The starting design is a 71-residue minibinder with three helices, set against an LD-carboxypeptidase C-terminal domain-containing protein from Lachnospiraceae. All structures and binding effects described here are predicted, not measured.

Target sequence: MMNNFSFHFLRGTRMEGTVLGGNIRCLLKLAGTQYWPDFTGKLLFLECNGGEVPQIVAYLNQLSQSGVFCQISGILLGTFSRMESRGLHPTVEEQLLRMIRPELPVAKTFQIGHGSDSRCLMIGDHIRIHQALQEQKPPA

Starting binder: MLSFNFSDESLKKELEEILKKAKEIYEDDDVTIDEGTQVFMVMLLSLAKKNGKKVDVSFEEVKKYVEKFLN

Modelled complex:
Amino acid sequence: MMNNFSFHFLRGTRMEGTVLGGNIRCLLKLAGTQYWPDFTGKLLFLECNGGEVPQIVAYLNQLSQSGVFCQISGILLGTFSRMESRGLHPTVEEQLLRMIRPELPVAKTFQIGHGSDSRCLMIGDHIRIHQALQEQKPPA
Amino acid sequence: MLSFNFSDESLKKELEEILKKAKEIYEDDDVTIDEGTQVFMVMLLSLAKKNGKKVDVSFEEVKKYVEKFLN
Repeated sequence: MMNNFSFHFLRGTRMEGTVLGGNIRCLLKLAGTQYWPDFTGKLLFLECNGGEVPQIVAYLNQLSQSGVFCQISGILLGTFSRMESRGLHPTVEEQLLRMIRPELPVAKTFQIGHGSDSRCLMIGDHIRIHQALQEQKPPA
Repeated sequence: MLSFNFSDESLKKELEEILKKAKEIYEDDDVTIDEGTQVFMVMLLSLAKKNGKKVDVSFEEVKKYVEKFLN
């Protein structure tokens, strides 16, 4: 299941909560509509297949200015395929960490396309993850 | 995690309205089925919370529903 996916923390050591989010471009289209969720206490999952630095910076700034980063309890970054395959800098992680409060936990996963079931189980699921001790291999 | 029964007629009407609004919001976007399923889940959970309702859905049921309207 999703709790067996590979991840590492960029900031903090644990996070817990109900997951909202998805493709960052698609999620932001809900801003200003009746469908924009209450992010209070939620974990924010973000990923994006396309986009290079200017587009990603714009999306992250929009989230920041909307107040989302002040409401949430943690961020899980999925795959930013274009940025990552092209090795573009500043990375999404570098851009994001400049915009958020220092105590907000952030984790990254590279487990892409484990099937749409994995993504769906994250949206709306309550998850709890913590920093694994680095001496262990992720067997599953 | 809860499963959703699409045969609940009152909830079905709200789901159809959500899908209609999603089509309007994403009319000019090249949205994949997986991206569409993600945003539909967010829209559904947001609206359900505002109306004081609990939603019990499976990813497969939601994805099938989204597929009907993206094709």

The binder's second helix supplies most of the interface. Its Val42 and Met43 cover a hydrophobic patch formed by target Leu27, Leu30, Tyr35 and Pro37, while its Glu35 and Gln38 hydrogen-bond to target Asn23. The first helix lies against target Lys29 and Tyr35, and the third reaches target Asp117 and Cys120. Each variant is built from the current lead, initially this design, and every swap is in the binder.

Provided D29H and F59L are present, the binder's predicted hold on the target loosens. In the loop after the first helix, Asp29 forms salt bridges with target Arg25 and Lys29, whereas histidine merely rests against Lys29. In the third helix, Leu59 meets target Leu121 in place of Asp117 and Cys120. Lost charge pairing is a plausible cause, though neither swap is tested alone.

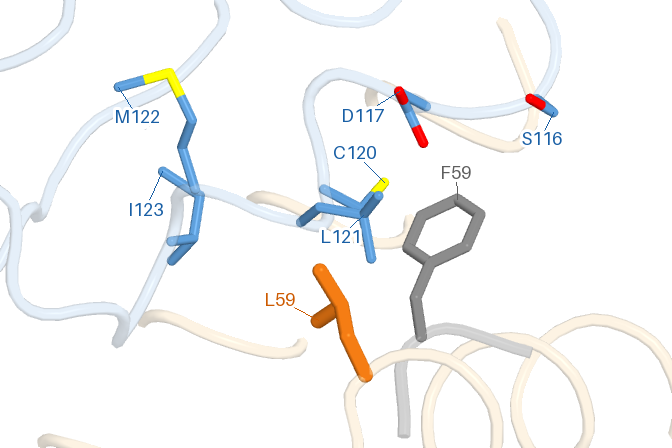
The F59L swap near target Asp117, Cys120 and Leu121, with the old side chain gray, the new one orange and target residues blue. The close-ups each come from a single predicted structure, whose polar contacts are dashed; some don't hold up in repeat predictions, and the text doesn't count them.

For the M43F and L45A variant, the computed strength of binding shrinks sharply. In the lead, Met43 fits against target Leu30 and Tyr35, and Leu45 against target Leu20; the variant cannot be placed reliably at all. A rigid ring may not fit where flexible methionine does, and alanine offers less hydrophobic surface than leucine.

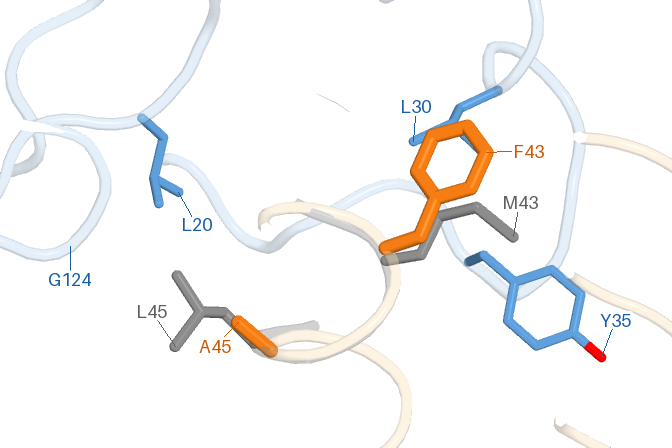
M43F and L45A with target Leu20, Leu30, Tyr35 and Gly124.

It would seem that I18M and D34R leave predicted affinity higher. In the first helix, Met18 settles against target Tyr35, which isoleucine only grazes. In the second, Arg34 replaces a scarcely engaged aspartate and forms a salt bridge with target Glu47. Either gain could outweigh the contacts lost at binder Ser46 and Phe59. This variant becomes the current lead.

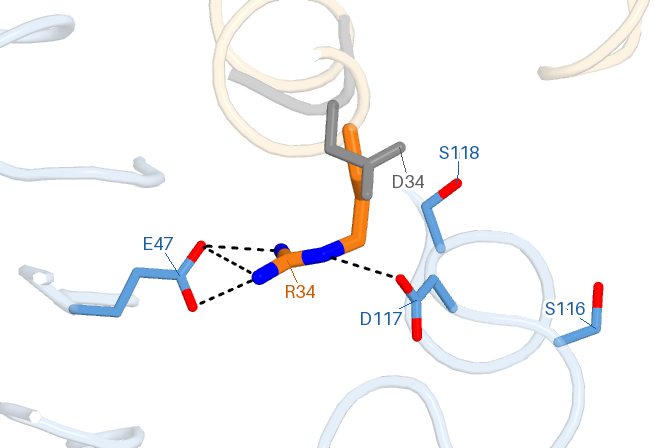
D34R with target Glu47, Ser116 and Asp117.

The I25Y and E60K variant, modelled in complex with the target, is seemingly a far weaker binder. Ile25 lies against target Lys29 and Glu60 against target Arg119, but neither replacement finds a lasting partner. The binder shifts, and its Lys21 leaves target Tyr35. Tyrosine may be too bulky for this face of the first helix, although the charge reversal could also contribute.

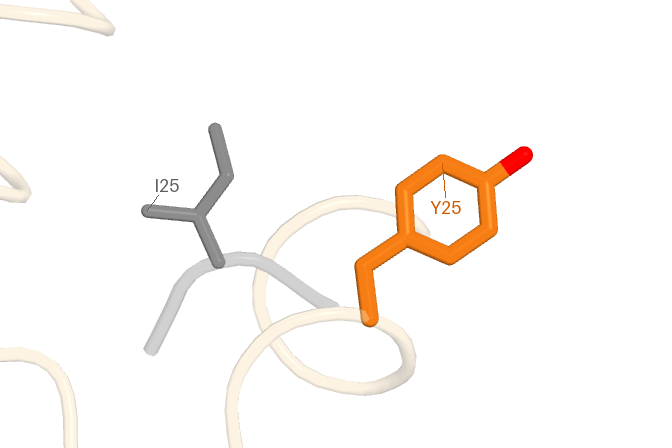
I25Y, with the old binder superimposed on the new pose.

The F4L and E14H variant, set against the current lead, is predicted to be a weaker binder. Loop position 4 stays clear of the target with either residue, and His14, in the first helix, only brushes target Tyr35. Binder Ser46 even regains contacts with target Trp36 and Pro37, so the interface does not explain the decline.

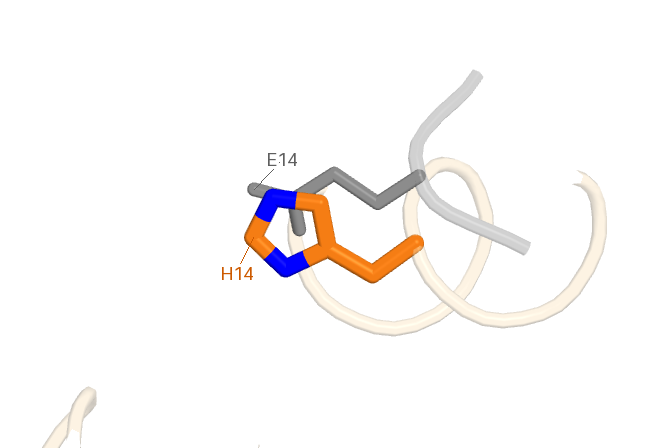
E14H in the binder's first helix.

With D28E and M41R present, the binder's hold is expected to loosen. Glu28 gives the loop a new salt bridge with target Lys29, and Arg41 keeps methionine's contact with target Ile123 while adding a hydrogen bond to its backbone. These apparent gains may conceal the cost of stripping water from a charged group beside a hydrophobic residue.

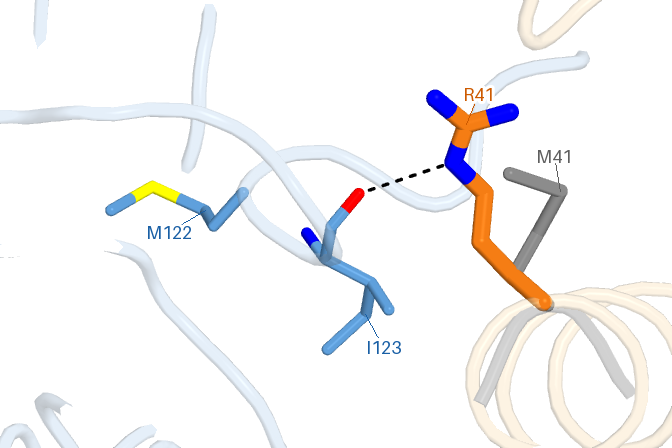
M41R beside target Met122 and Ile123.

For the V39A and S46V variant, the predicted strength of binding grows. Both swaps lie in the second helix. The smaller Ala39 touches target Cys26 instead of Leu30. Val46 gives up serine's hydrogen bond to the backbone of target Tyr35 but lies against both that residue and Pro37, suggesting that these rings suit a nonpolar neighbour. Binder Asp28 and Leu45 also gain contacts, with target Lys29 and Gly124 respectively. Both swaps join the current lead.

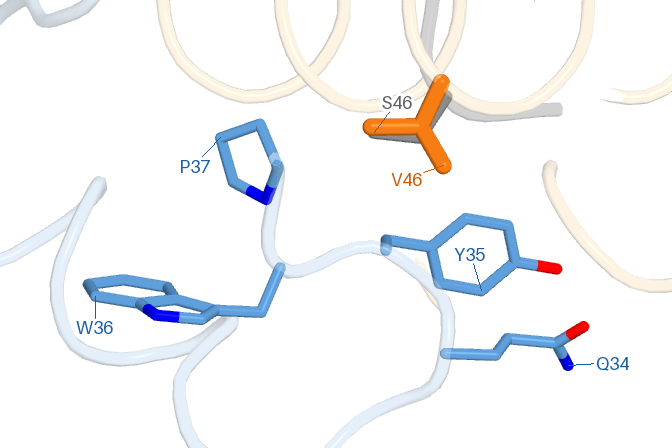
S46V with target Gln34, Tyr35, Trp36 and Pro37.

It appears that E14S and K49H leave computed affinity lower. Serine, like glutamate, only skims target Tyr35. Lys49, in the second helix, by now has just a marginal contact with target Asp38, and histidine loses even that. Removing a positive charge near the aspartate may matter, but the evidence is thin.

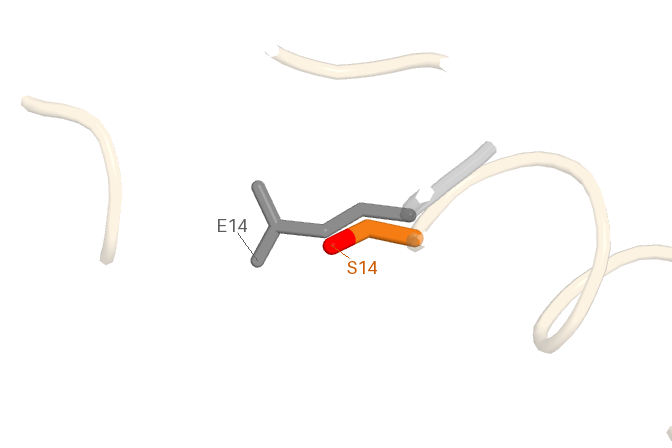
E14S in the binder's first helix.

Modelled with the target, the S3D and E67D variant seems a weaker binder. Neither position, one near the amino terminus and one in the third helix, engages the target before or after, so the contacts offer no explanation.

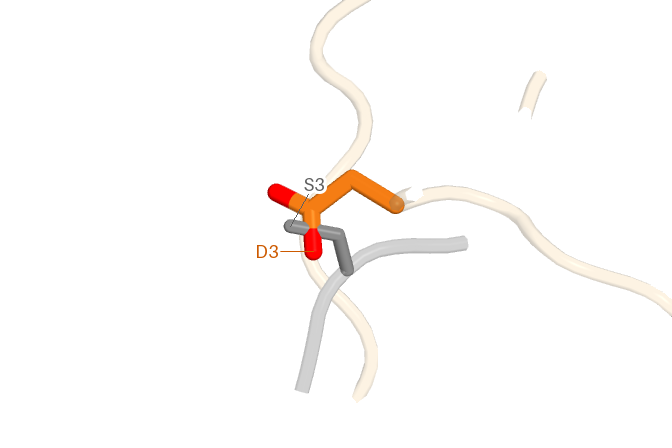
S3D near the binder's amino terminus.

The E14H and K21I variant, compared with the current lead, is predicted to bind more weakly. His14 hydrogen-bonds to target Tyr35, as does binder Glu17, and Ile21 adds target Thr33 to lysine's contact with Tyr35. However, hydrogen bonds from the binder's Met18 backbone to target Tyr35 and from its Gln38 to target Glu47 disappear. Those losses, or the removal of lysine itself, may outweigh the gains.

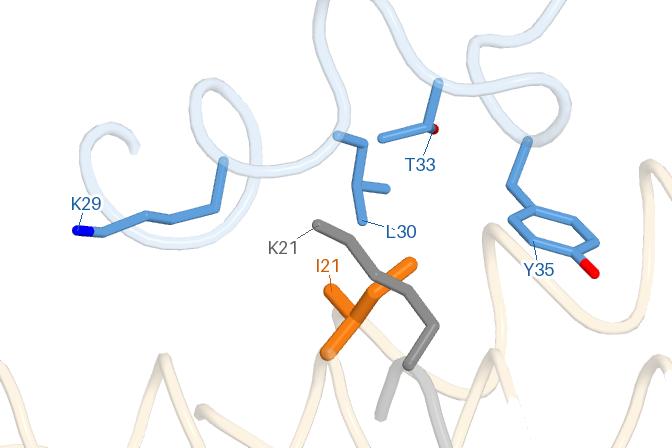
K21I with target Lys29, Leu30, Thr33 and Tyr35.

When D8G and E14H are present, the modelled hold loosens greatly. Neither new residue keeps contact with the target. Binder Met18 loses its backbone hydrogen bond to target Tyr35, binder Asp28 no longer presses on target Lys29, and binder Glu35 approaches the like charge of target Glu47. Glycine might make the loop before the first helix too flexible, though the contacts cannot establish this.

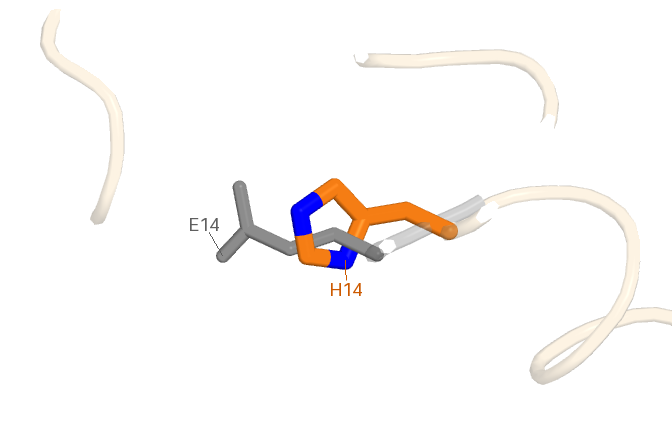
E14H on the first helix, with no target residue near enough to draw.

For the I25E and M43F variant, expected binding strength falls steeply. In the lead, Ile25 leans on target Lys29 and Met43 on target Leu30 and Tyr35, but the variant has no dependable placement. This repeats the earlier result with Phe43 alongside a different partner swap, which casts suspicion on the ring.

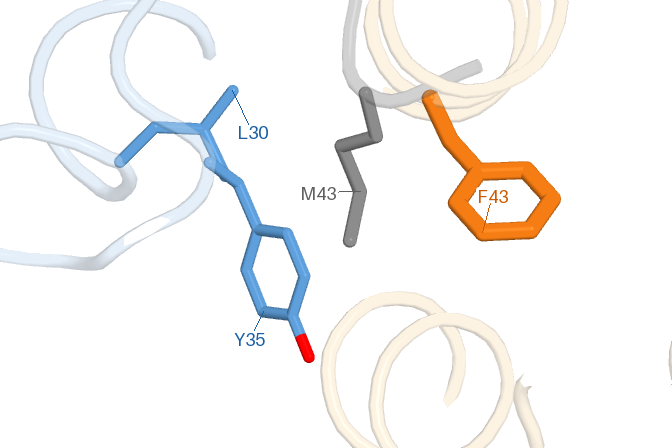
M43F with target Leu30 and Tyr35.

It would seem that A39S and M43Y leave predicted affinity much lower. Again no trustworthy complex emerges. Serine brings a hydroxyl to the spot where alanine meets target Cys26, and tyrosine is another aromatic replacement for Met43. The simplest inference is that the space beside target Leu30 and Tyr35 needs a slender, flexible chain.

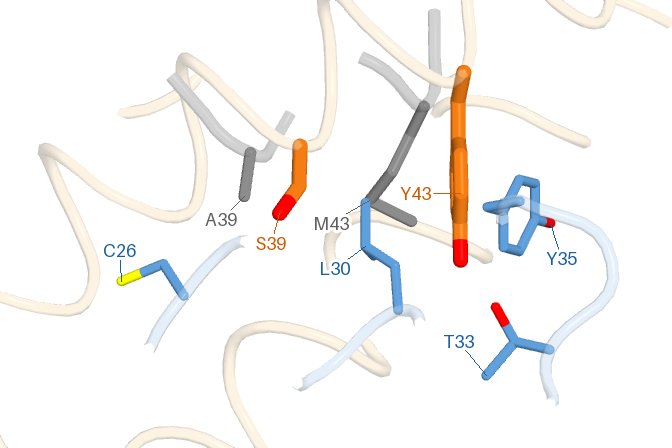
M43Y and A39S overlaid on the earlier design's pose, with target Cys26, Leu30, Thr33 and Tyr35.

The M18I and K21I variant, as modelled, is seemingly a weaker binder. Both isoleucines still touch target Tyr35, and binder Glu17 gains a hydrogen bond to it, but the backbone bond from position 18 is lost, as is Asp28's packing against target Lys29. Both variants containing Ile21 thus fare worse, perhaps because this site suits lysine's length and charge.

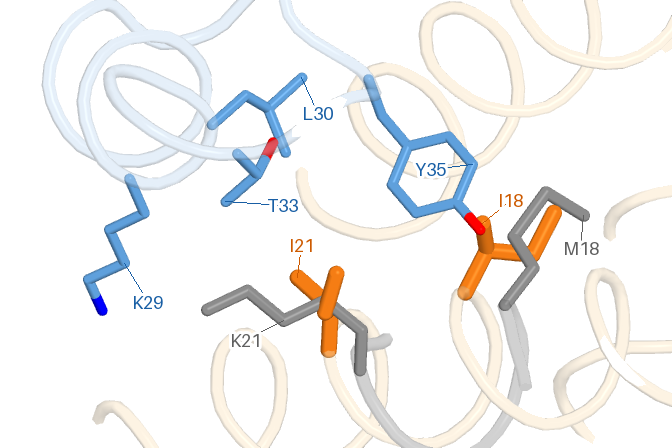
K21I and M18I with target Lys29, Leu30, Thr33 and Tyr35.

The D30G and R34H variant, set against the current lead, is predicted to be a roughly equivalent binder. Gly30 loses a backbone hydrogen bond to target Arg25, and binder Asp28 loses its salt bridges with target Arg25 and Lys29. Arg34 only skirts the target in this lead, whereas His34 rests on target Cys120, and binder Tyr26 engages target Cys26. The gains may offset the losses, and the lead is unchanged.

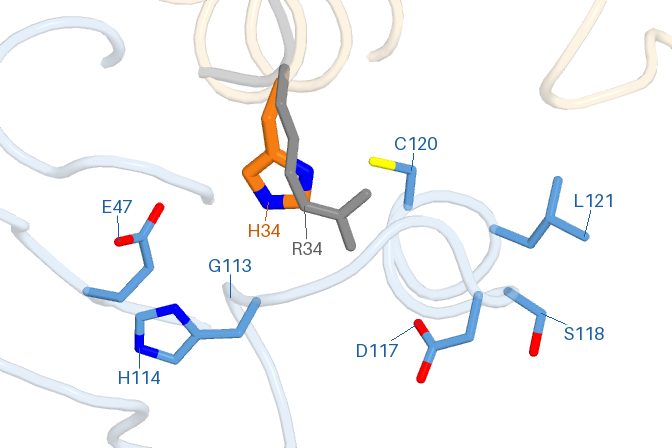
R34H with target Glu47, His114, Asp117 and Cys120.

Provided E14H and G36A are present, the predicted hold tightens. His14 lies against target Tyr35, which glutamate hardly reaches, and binder Glu17 hydrogen-bonds to the same tyrosine, although Met18 loses its backbone bond there. Binder Lys21 moves from Tyr35 to bond with the backbone of target Lys29. Ala36 has no stable target contact, but alanine generally favors a helix more than glycine and may steady the second one. Since E14H also appears in three variants predicted to be weaker, it cannot take the credit alone. Both swaps are kept.

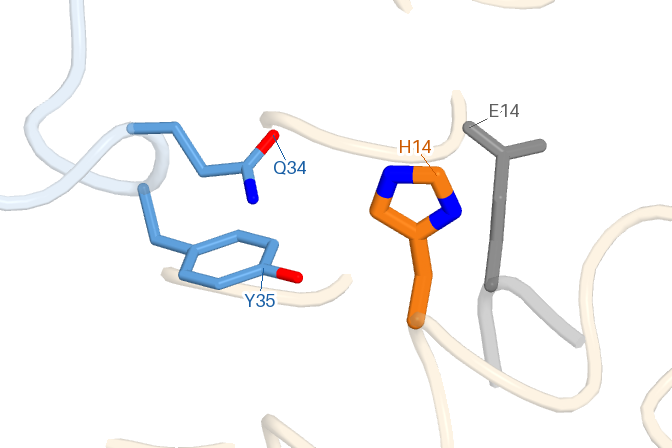
E14H with target Gln34 and Tyr35.

This last variant is the best overall, carrying E14H, I18M, D34R, G36A, V39A and S46V. Its interface is modelled with confidence, and it is predicted to bind far better than the starting design.

Final binder: MLSFNFSDESLKKHLEEMLKKAKEIYEDDDVTIREATQAFMVMLLVLAKKNGKKVDVSFEEVKKYVEKFLN

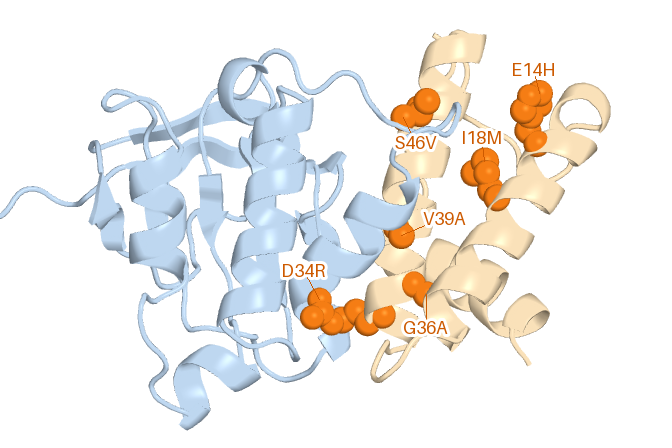
The final complex, with the target pale blue, the binder pale orange and side chains that differ from the start as orange spheres.

Against this target, the predictions favor a second helix that covers target Leu27, Leu30, Tyr35 and Pro37 with nonaromatic, hydrophobic side chains: Val42, Met43 and Val46, accompanied by small alanines at 36 and 39. The first helix surrounds target Tyr35 with His14, Glu17 and Met18, and meets target Lys29 with Lys21 and Ile25. Around this core, an acidic binder loop faces target Arg25 and Lys29, binder Glu35 and Gln38 bond to target Asn23, and binder Arg34 can pair with target Glu47, though that bridge comes and goes.

Because all swaps come in pairs, these preferences remain inferences. The predictions argue most consistently against an aromatic ring at binder position 43, and more tentatively against tyrosine or glutamate at 25, isoleucine at 21, arginine at 41 and removal of the negative charge at 29.